# Side-chain choices in a minibinder against MinD

The target is the septum site-determining protein MinD, an ATPase that helps bacteria position their division site.

Target sequence: MKEVIVVASGKGGVGKTFFTANMGAKLAQKGFSVVLIDLNIGLRSLDIYLGMENRVVYDISDVTSGTCRLKQALIKDRRLNKLYLMSAPQNKSKADISPEQLTELCNELKETFDYIIIDAPSGLEKGFTLAATPADKAVIITVPEYAAIRDADMLDQVLDGMGIENKSVVVNKIMPELYGKGIVPDPLEISDSLRSPISGLIPYDLNINISANMGVPIVLAKGNYIEKNISNIVESIIR

Starting sequence of the 69-residue minibinder: SLLEEAKKNPKSFVGRYLQKFMDVVKAMAGASNDFKRSIFLEIADGVSDDSEDQRQKKELLRAYAETFR

Here is the predicted structure of the unmutated complex.
Amino acid sequence: MKEVIVVASGKGGVGKTFFTANMGAKLAQKGFSVVLIDLNIGLRSLDIYLGMENRVVYDISDVTSGTCRLKQALIKDRRLNKLYLMSAPQNKSKADISPEQLTELCNELKETFDYIIIDAPSGLEKGFTLAATPADKAVIITVPEYAAIRDADMLDQVLDGMGIENKSVVVNKIMPELYGKGIVPDPLEISDSLRSPISGLIPYDLNINISANMGVPIVLAKGNYIEKNISNIVESIIR
Amino acid sequence: SLLEEAKKNPKSFVGRYLQKFMDVVKAMAGASNDFKRSIFLEIADGVSDDSEDQRQKKELLRAYAETFR
Repeated sequence: MKEVIVVASGKGGVGKTFFTANMGAKLAQKGFSVVLIDLNIGLRSLDIYLGMENRVVYDISDVTSGTCRLKQALIKDRRLNKLYLMSAPQNKSKADISPEQLTELCNELKETFDYIIIDAPSGLEKGFTLAATPADKAVIITVPEYAAIRDADMLDQVLDGMGIENKSVVVNKIMPELYGKGIVPDPLEISDSLRSPISGLIPYDLNINISANMGVPIVLAKGNYIEKNISNIVESIIR
Repeated sequence: SLLEEAKKNPKSFVGRYLQKFMDVVKAMAGASNDFKRSIFLEIADGVSDDSEDQRQKKELLRAYAETFR
């Protein structure tokens, strides 16, 4: 079935865009056709994570305004045959995309793509609710911090109010050495605190930062445990 | 053992904890055994010895961690 998946977070710096890039890359590795949509208007970053920053000519606002055809705003990944990016506008003052425009765009993309994955702007504001509008499924990215877990629960409640029932949580930057000391919530506490299931726990790892800076999704690097971990998380989400 | 008791009695106090541990492992099924083991050992070190329930929780956490050697 064709699906629209929104990837969201209550705050920045949690690894939302890293997960979006790697989920898309993994699904393309599995043979699915995938388009990633960057809705971080004014803060374009998916292009960097995919090593495509010098290839963006048209963005999503050019498509919705009629400046270009949909196909002209799709950037094909050179490494993964079925992975595409539709990038965010750099000028936030000119990017007024309506929920109806985004929904129609996603319906059009479903004619070609198995998965449409939307990287939502961080937070609980208008940008997030726009990004979630067409979604069939949501993935909430958070970190093991008490305030971040509270924000993730609030974001889950907003998604419920929008009628998005299929939700899961991925907790990034897990550092086991901090558990049992009252400093951060452990995975058992996090599971008890959240109403949506935890589909993934991602360790803090310097190689994640390296992959982002090199523009190479870490799932392309075979033989590391992070690739295997993310692969299992993606399989759990798309079930 | 406490682990074996938990497996046989899933609705018991220890059985319900084991189910929670298994749910956490499912969320990180692709992670290394060292990472899985360290999570449960570090949690166990923070559990008090103040009650029989807490002592059982700690013992179960440590026993479960050792299954990821």

The site lies toward MinD's C-terminus. It includes a surface around P176, E177 and Y179, a helix bearing P187, L188 and D192, a loop and strand from I198 to P203, and a helix presenting Y225, N229 and N232. All structures and binding effects described here were computed, not measured. Each variant was compared with its parent, the best design at that point.

## 1. E42R

Predicted affinity rose sharply with E42R, in binder helix 3. The starting design could not be placed reliably on MinD, whereas this variant settled with R42 against target P176 and E177. Replacing a negative charge near E177 with a long, positive side chain plausibly removed repulsion and added contact, although no salt bridge was seen. This variant became the parent.

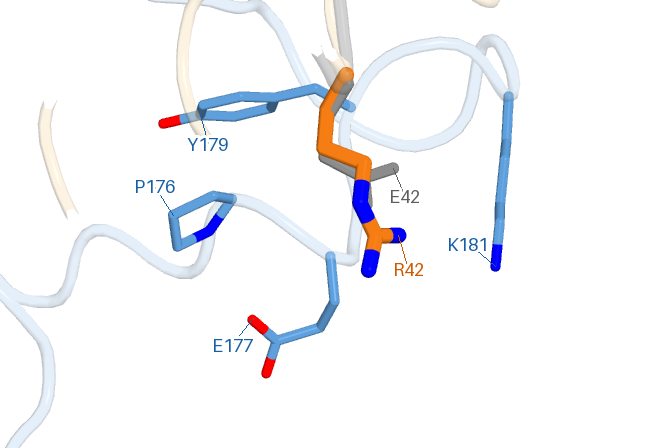
E42R, with the old side chain in gray, the new one in orange, and target P176, E177, Y179 and K181 in blue. Only one of the repeated predictions is pictured each time, with dashes for its possible hydrogen bonds; the text counts only contacts that most of the models share.

## 2. K20Q and A27D

The calculation strongly disfavored K20Q with A27D, both in helix 2. In the parent, K20 formed a salt bridge with target D192, while A27 lay against target I198, G200 and L201 and shared a backbone hydrogen bond with L201. The variant had no dependable binding mode. Losing the charge pair or burying a carboxylate against the strand could each have been responsible.

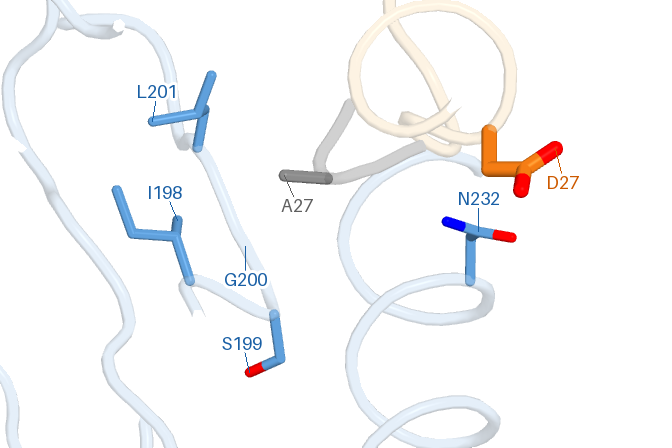
A27D, overlaid on the parent's pose, beside target I198, S199, G200, L201 and N232.

## 3. S38A and I43L

Together, S38A and I43L in helix 3 lowered predicted affinity. A38 made fuller contact with target P176 than serine had, and binder A29 gained contact with target N232. L43 kept isoleucine's contacts with target D186 and L188 but lost Y179. Leucine's different branching may have fitted less well, though neither substitution was tested alone.

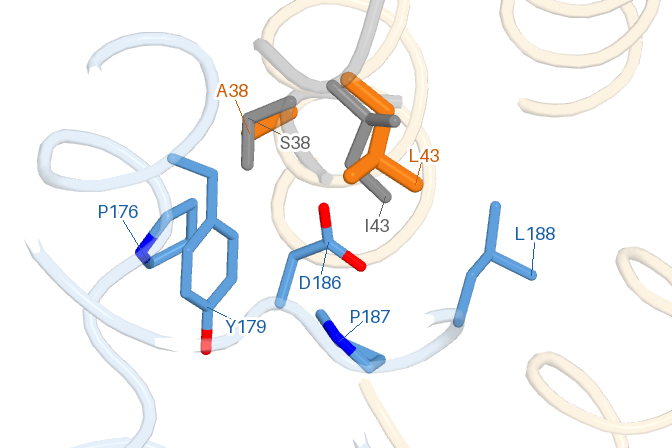
S38A and I43L with target P176, Y179, D186, P187 and L188.

## 4. R42Y and D45P

Predicted affinity fell steeply when R42Y was combined with D45P. The parent's R42 had rested on target P176 and E177, and its D45 had grazed target G180, but the variant could not be docked with confidence. Tyrosine removed the positive charge near E177, while proline, which lacks a backbone NH, may have distorted helix 3. Their effects could not be separated.

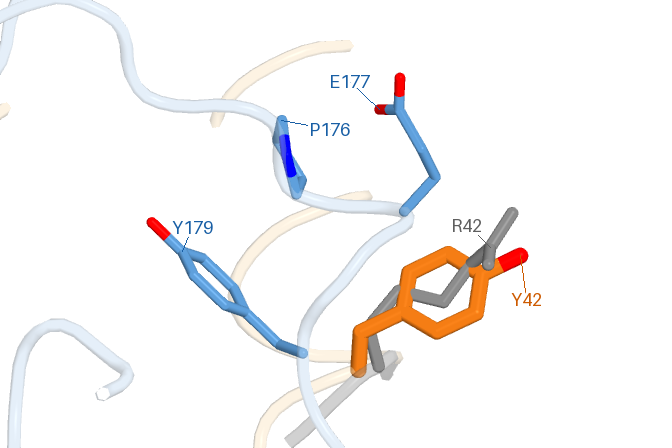
R42Y near target P176, E177 and Y179.

## 5. A31L

A31L, in the loop between helices 2 and 3, was disfavored. Alanine had only brushed target N229, whereas leucine reached both N229 and P203. Meanwhile, binder A27 lost its packing against target L201. In this loop sequence, accommodating the larger side chain may have cost some fit along the target strand.

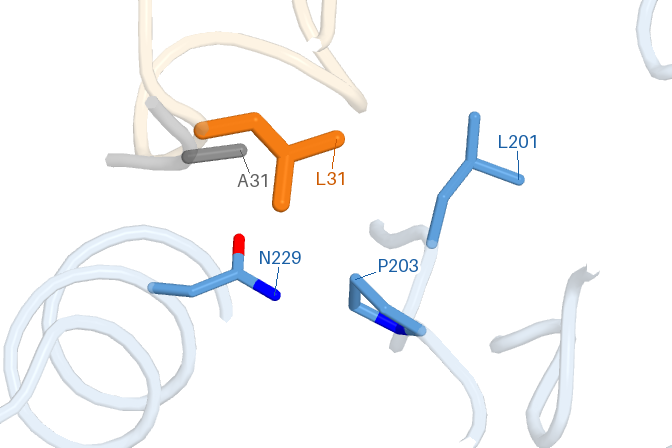
A31L beside target L201, P203 and N229.

## 6. A27L

With A27L, predicted affinity fell. Leucine retained alanine's contacts with target I198, G200 and L201, including the backbone hydrogen bond, and added S199. Binder A29 gained contacts with target N229 and N232, while binder I43 lost target Y179. A larger residue where the two backbones meet may have nudged the binder into a poorer overall fit.

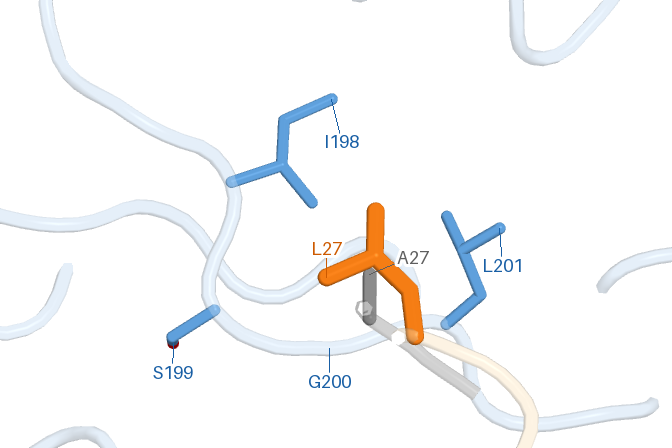
A27L against target I198, S199, G200 and L201.

## 7. M28H and I43L

The pairing of M28H in helix 2 with I43L was heavily disfavored. M28 had lain against target L201. In the variant the binder shifted, and H28 instead met target P176 and made a backbone hydrogen bond to Y225. Binder K20 gained target S191, but A27 lost target I198, G200 and the backbone hydrogen bond with L201.

L43 kept all of isoleucine's partners. That casts suspicion on exchanging flexible, nonpolar methionine for a polar ring, although M28H was not isolated.

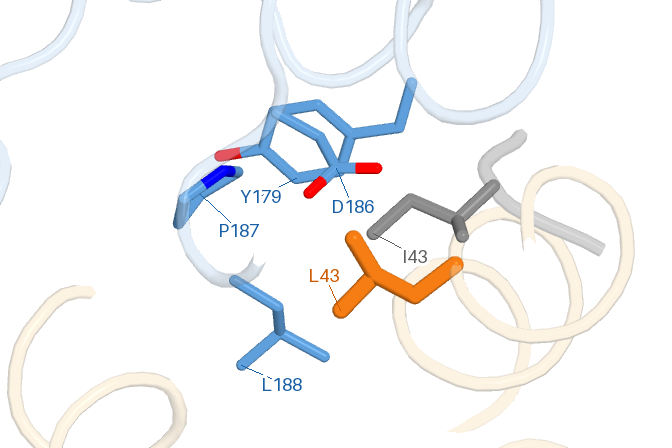
I43L among target Y179, D186, P187 and L188.

## 8. A27Y

A27Y brought a large drop in predicted affinity. Tyrosine contacted target I198 through L201 and hydrogen-bonded to the I198 backbone, but alanine's backbone hydrogen bond with L201 was gone. Binder I43 also lost target Y179. Leucine had preserved that bond and cost less, suggesting that increasing bulk at position 27 interferes with the close approach of the backbones.

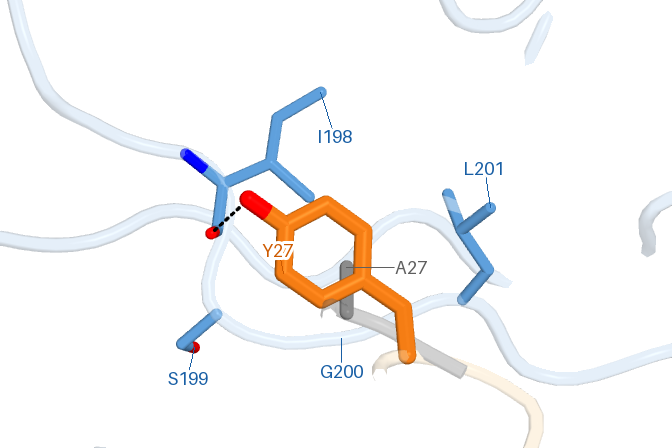
A27Y alongside target I198, S199, G200 and L201.

## 9. D45P and G46N

Introducing D45P and G46N into helix 3 sharply reduced predicted affinity. Both original residues had made glancing contact with target G180. N46 now lay against G180 and hydrogen-bonded to its backbone, while P45 had no persistent partner. Binder Y17, K20 and G30 gained contacts with target L188, D192 and N229, respectively, and A27 lost packing against target L201.

These mostly added contacts do not explain the result. Helix strain from proline is one possibility, consistent with variant 4.

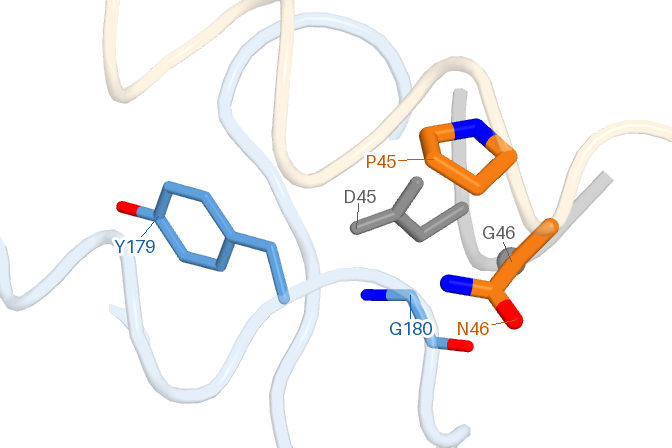
D45P and G46N near target Y179 and G180.

## 10. V24I and M28E

V24I with M28E, both in helix 2, was strongly disfavored by the calculation. The parent's V24 had contacted target P187 and L188, and its M28 had covered target L201. No reliable pose emerged for the variant. Glutamate is a poor partner for leucine, and isoleucine may have crowded a snug contact, so either substitution could have contributed.

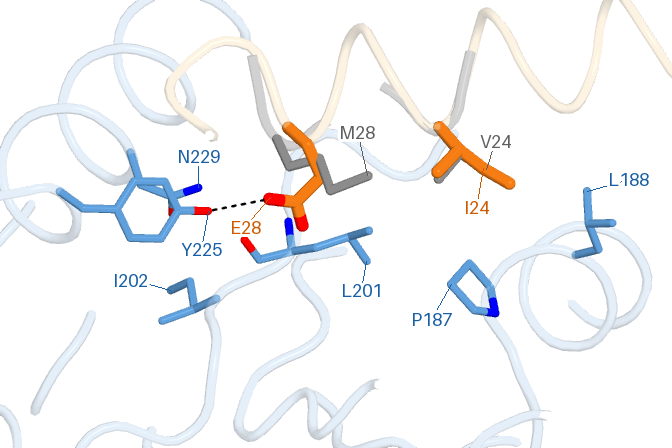
V24I and M28E with target P187, L188, L201, I202, Y225 and N229.

## 11. L61I

Predicted affinity fell far below the parent's with L61I, in helix 4. Both side chains only skimmed target L188. Elsewhere, binder F35 lost target P203, while A29 gained target N232 and R42 hydrogen-bonded to the target P176 backbone. The local contacts offer no explanation. Beta-branched isoleucine may have altered how the binder's own helices fitted together.

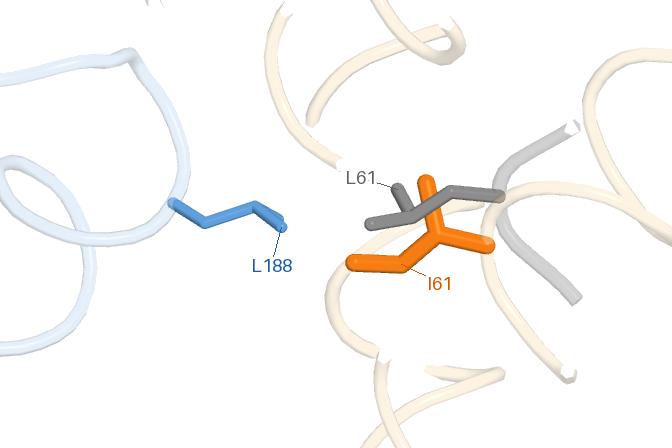
L61I near target L188.

## 12. A29S and A31L

The calculation favored the loop substitutions A29S and A31L together. Each alanine had made only marginal contact, A29 with target N232 and A31 with target N229. S29 now hydrogen-bonded to N232, and L31 nestled against target P203, Y225 and N229, although binder I43 lost target Y179.

Because A31L alone had been disfavored in the same parent, serine made the difference when leucine was present. Its hydrogen bond may have positioned the loop so that leucine fitted, but A29S was never tested alone. This variant, which retained E42R, became the parent.

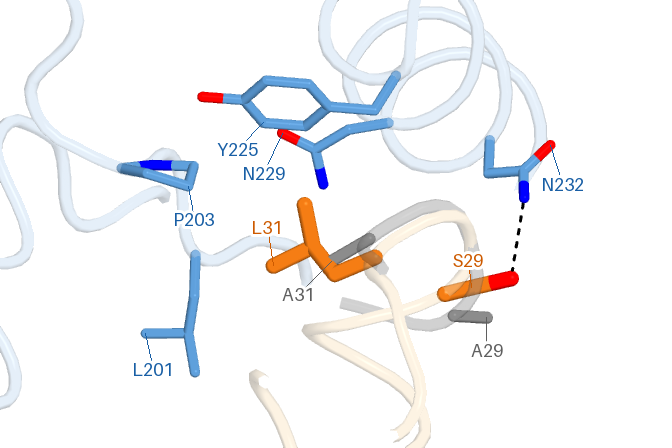
A29S and A31L beside target L201, P203, Y225, N229 and N232.

## 13. S38E

S38E left predicted affinity about the same. Glutamate lay more fully against target P176 than serine had, while binder R42 came close to the like-charged target K181. These effects may have offset each other, or both may have been minor. The parent was kept.

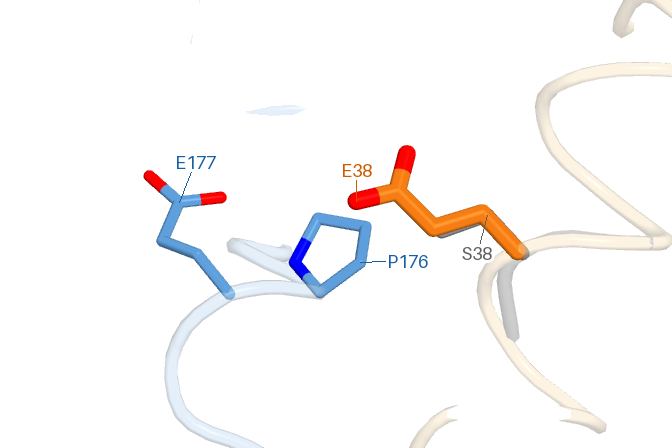
S38E next to target P176 and E177.

## 14. R42N

A steep fall in predicted affinity followed R42N. In this parent, arginine spanned target P176, E177 and Y179. Asparagine kept P176 and Y179 and hydrogen-bonded to the P176 backbone, but no longer reached E177. Binder A27 lost packing against target L201, and L31 lost target Y225, despite gains elsewhere. Taken with the glutamate and tyrosine results, this suggested that position 42 benefits from length combined with positive charge.

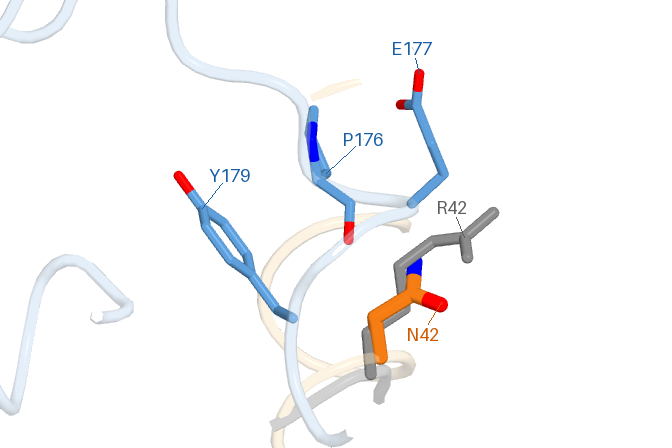
R42N with target P176, E177 and Y179.

## 15. I39N

The calculation was largely indifferent to I39N, in helix 3. Isoleucine had contacted target P176 and Y179. Asparagine gave up P176 but stayed against Y179 and hydrogen-bonded to it, and binder I43 regained Y179. The new interactions may have compensated for the lost nonpolar contact. The substitution was not carried forward.

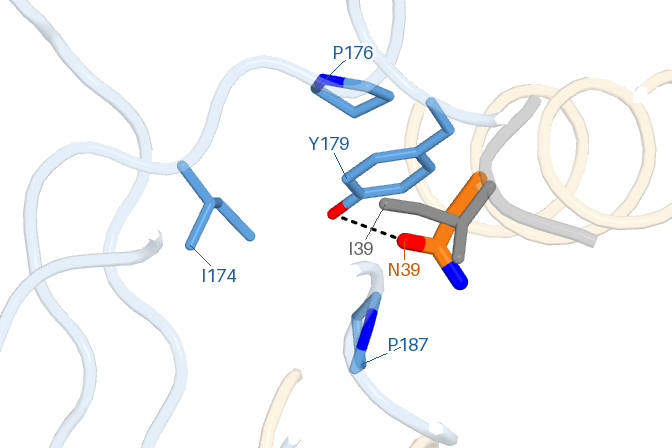
I39N among target I174, P176, Y179 and P187.

## 16. S38T

Predicted affinity held roughly steady with S38T. Threonine, like serine, only grazed target P176, and binder R42 lost its contact with that proline at no evident cost. As with S38E, the result suggested a tolerant position at the interface's edge, and the parent stayed unchanged.

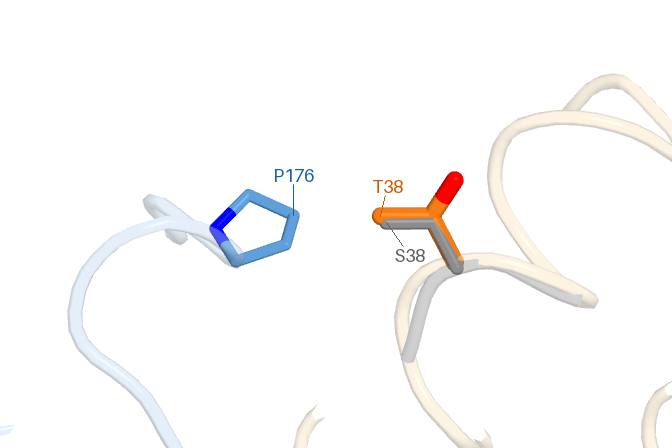
S38T beside target P176.

## 17. K20N

K20N was strongly disfavored. Lysine's salt bridge with target D192 gave way to hydrogen bonds with target S191 and the backbones of L188 and D192. Binder V24 and I43 gained contacts, but A27 lost packing against target L201 and L31 lost target Y225. The short, neutral side chain apparently could not replace the charge pair, a reading also consistent with the K20Q-containing variant.

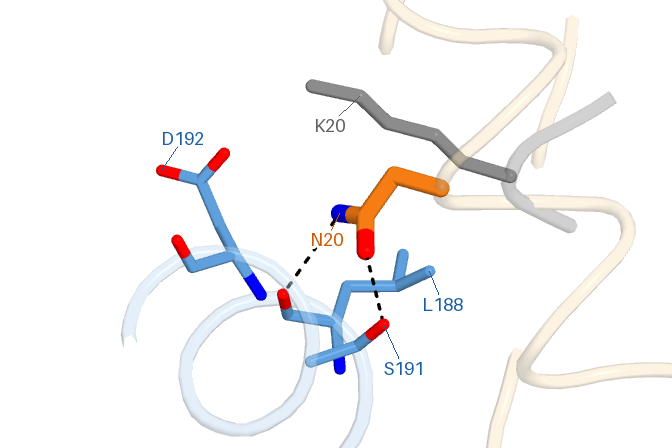
K20N near target L188, S191 and D192.

## The final design

Variant 12, carrying A29S, A31L and E42R, was the best overall. Its predicted affinity was far above that of the start, and its interface was modelled with confidence.

Final sequence: SLLEEAKKNPKSFVGRYLQKFMDVVKAMSGLSNDFKRSIFLRIADGVSDDSEDQRQKKELLRAYAETFR

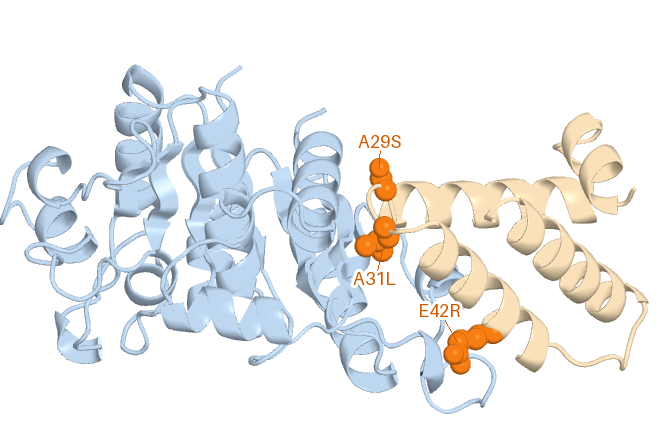
The final complex, with MinD in pale blue, the binder in pale orange, and side chains that differ from the start as orange spheres.

## What MinD wants from a binder

The predictions favored long, positive side chains at binder positions 20 and 42, with lysine pairing with target D192 and arginine lying across P176, E177 and Y179. They preferred a small alanine at 27, where the binder backbone bonded to target L201. In the loop, they favored serine at 29 for target N232 together with leucine at 31 for P203, Y225 and N229.

Nonpolar binder residues completed the modelled interface: F21 against target L188, V24 against P187, M28 against L201, F35 against I174, P176 and P203, and I43 against D186 and L188. Their individual contributions were not isolated. Position 38 tolerated glutamate or threonine, and position 39 accepted asparagine.

The calculations argued against bulk at 27, short neutral replacements at 20 or 42, glutamate at 42, isoleucine at 61, and leucine at 31 without serine at 29. Polar residues at 28, leucine at 43 and proline at 45 also looked unfavorable, though only in paired substitutions. Extra contacts did not reliably raise predicted affinity, particularly when they came at the expense of the charged residues or the close fit along the target strand.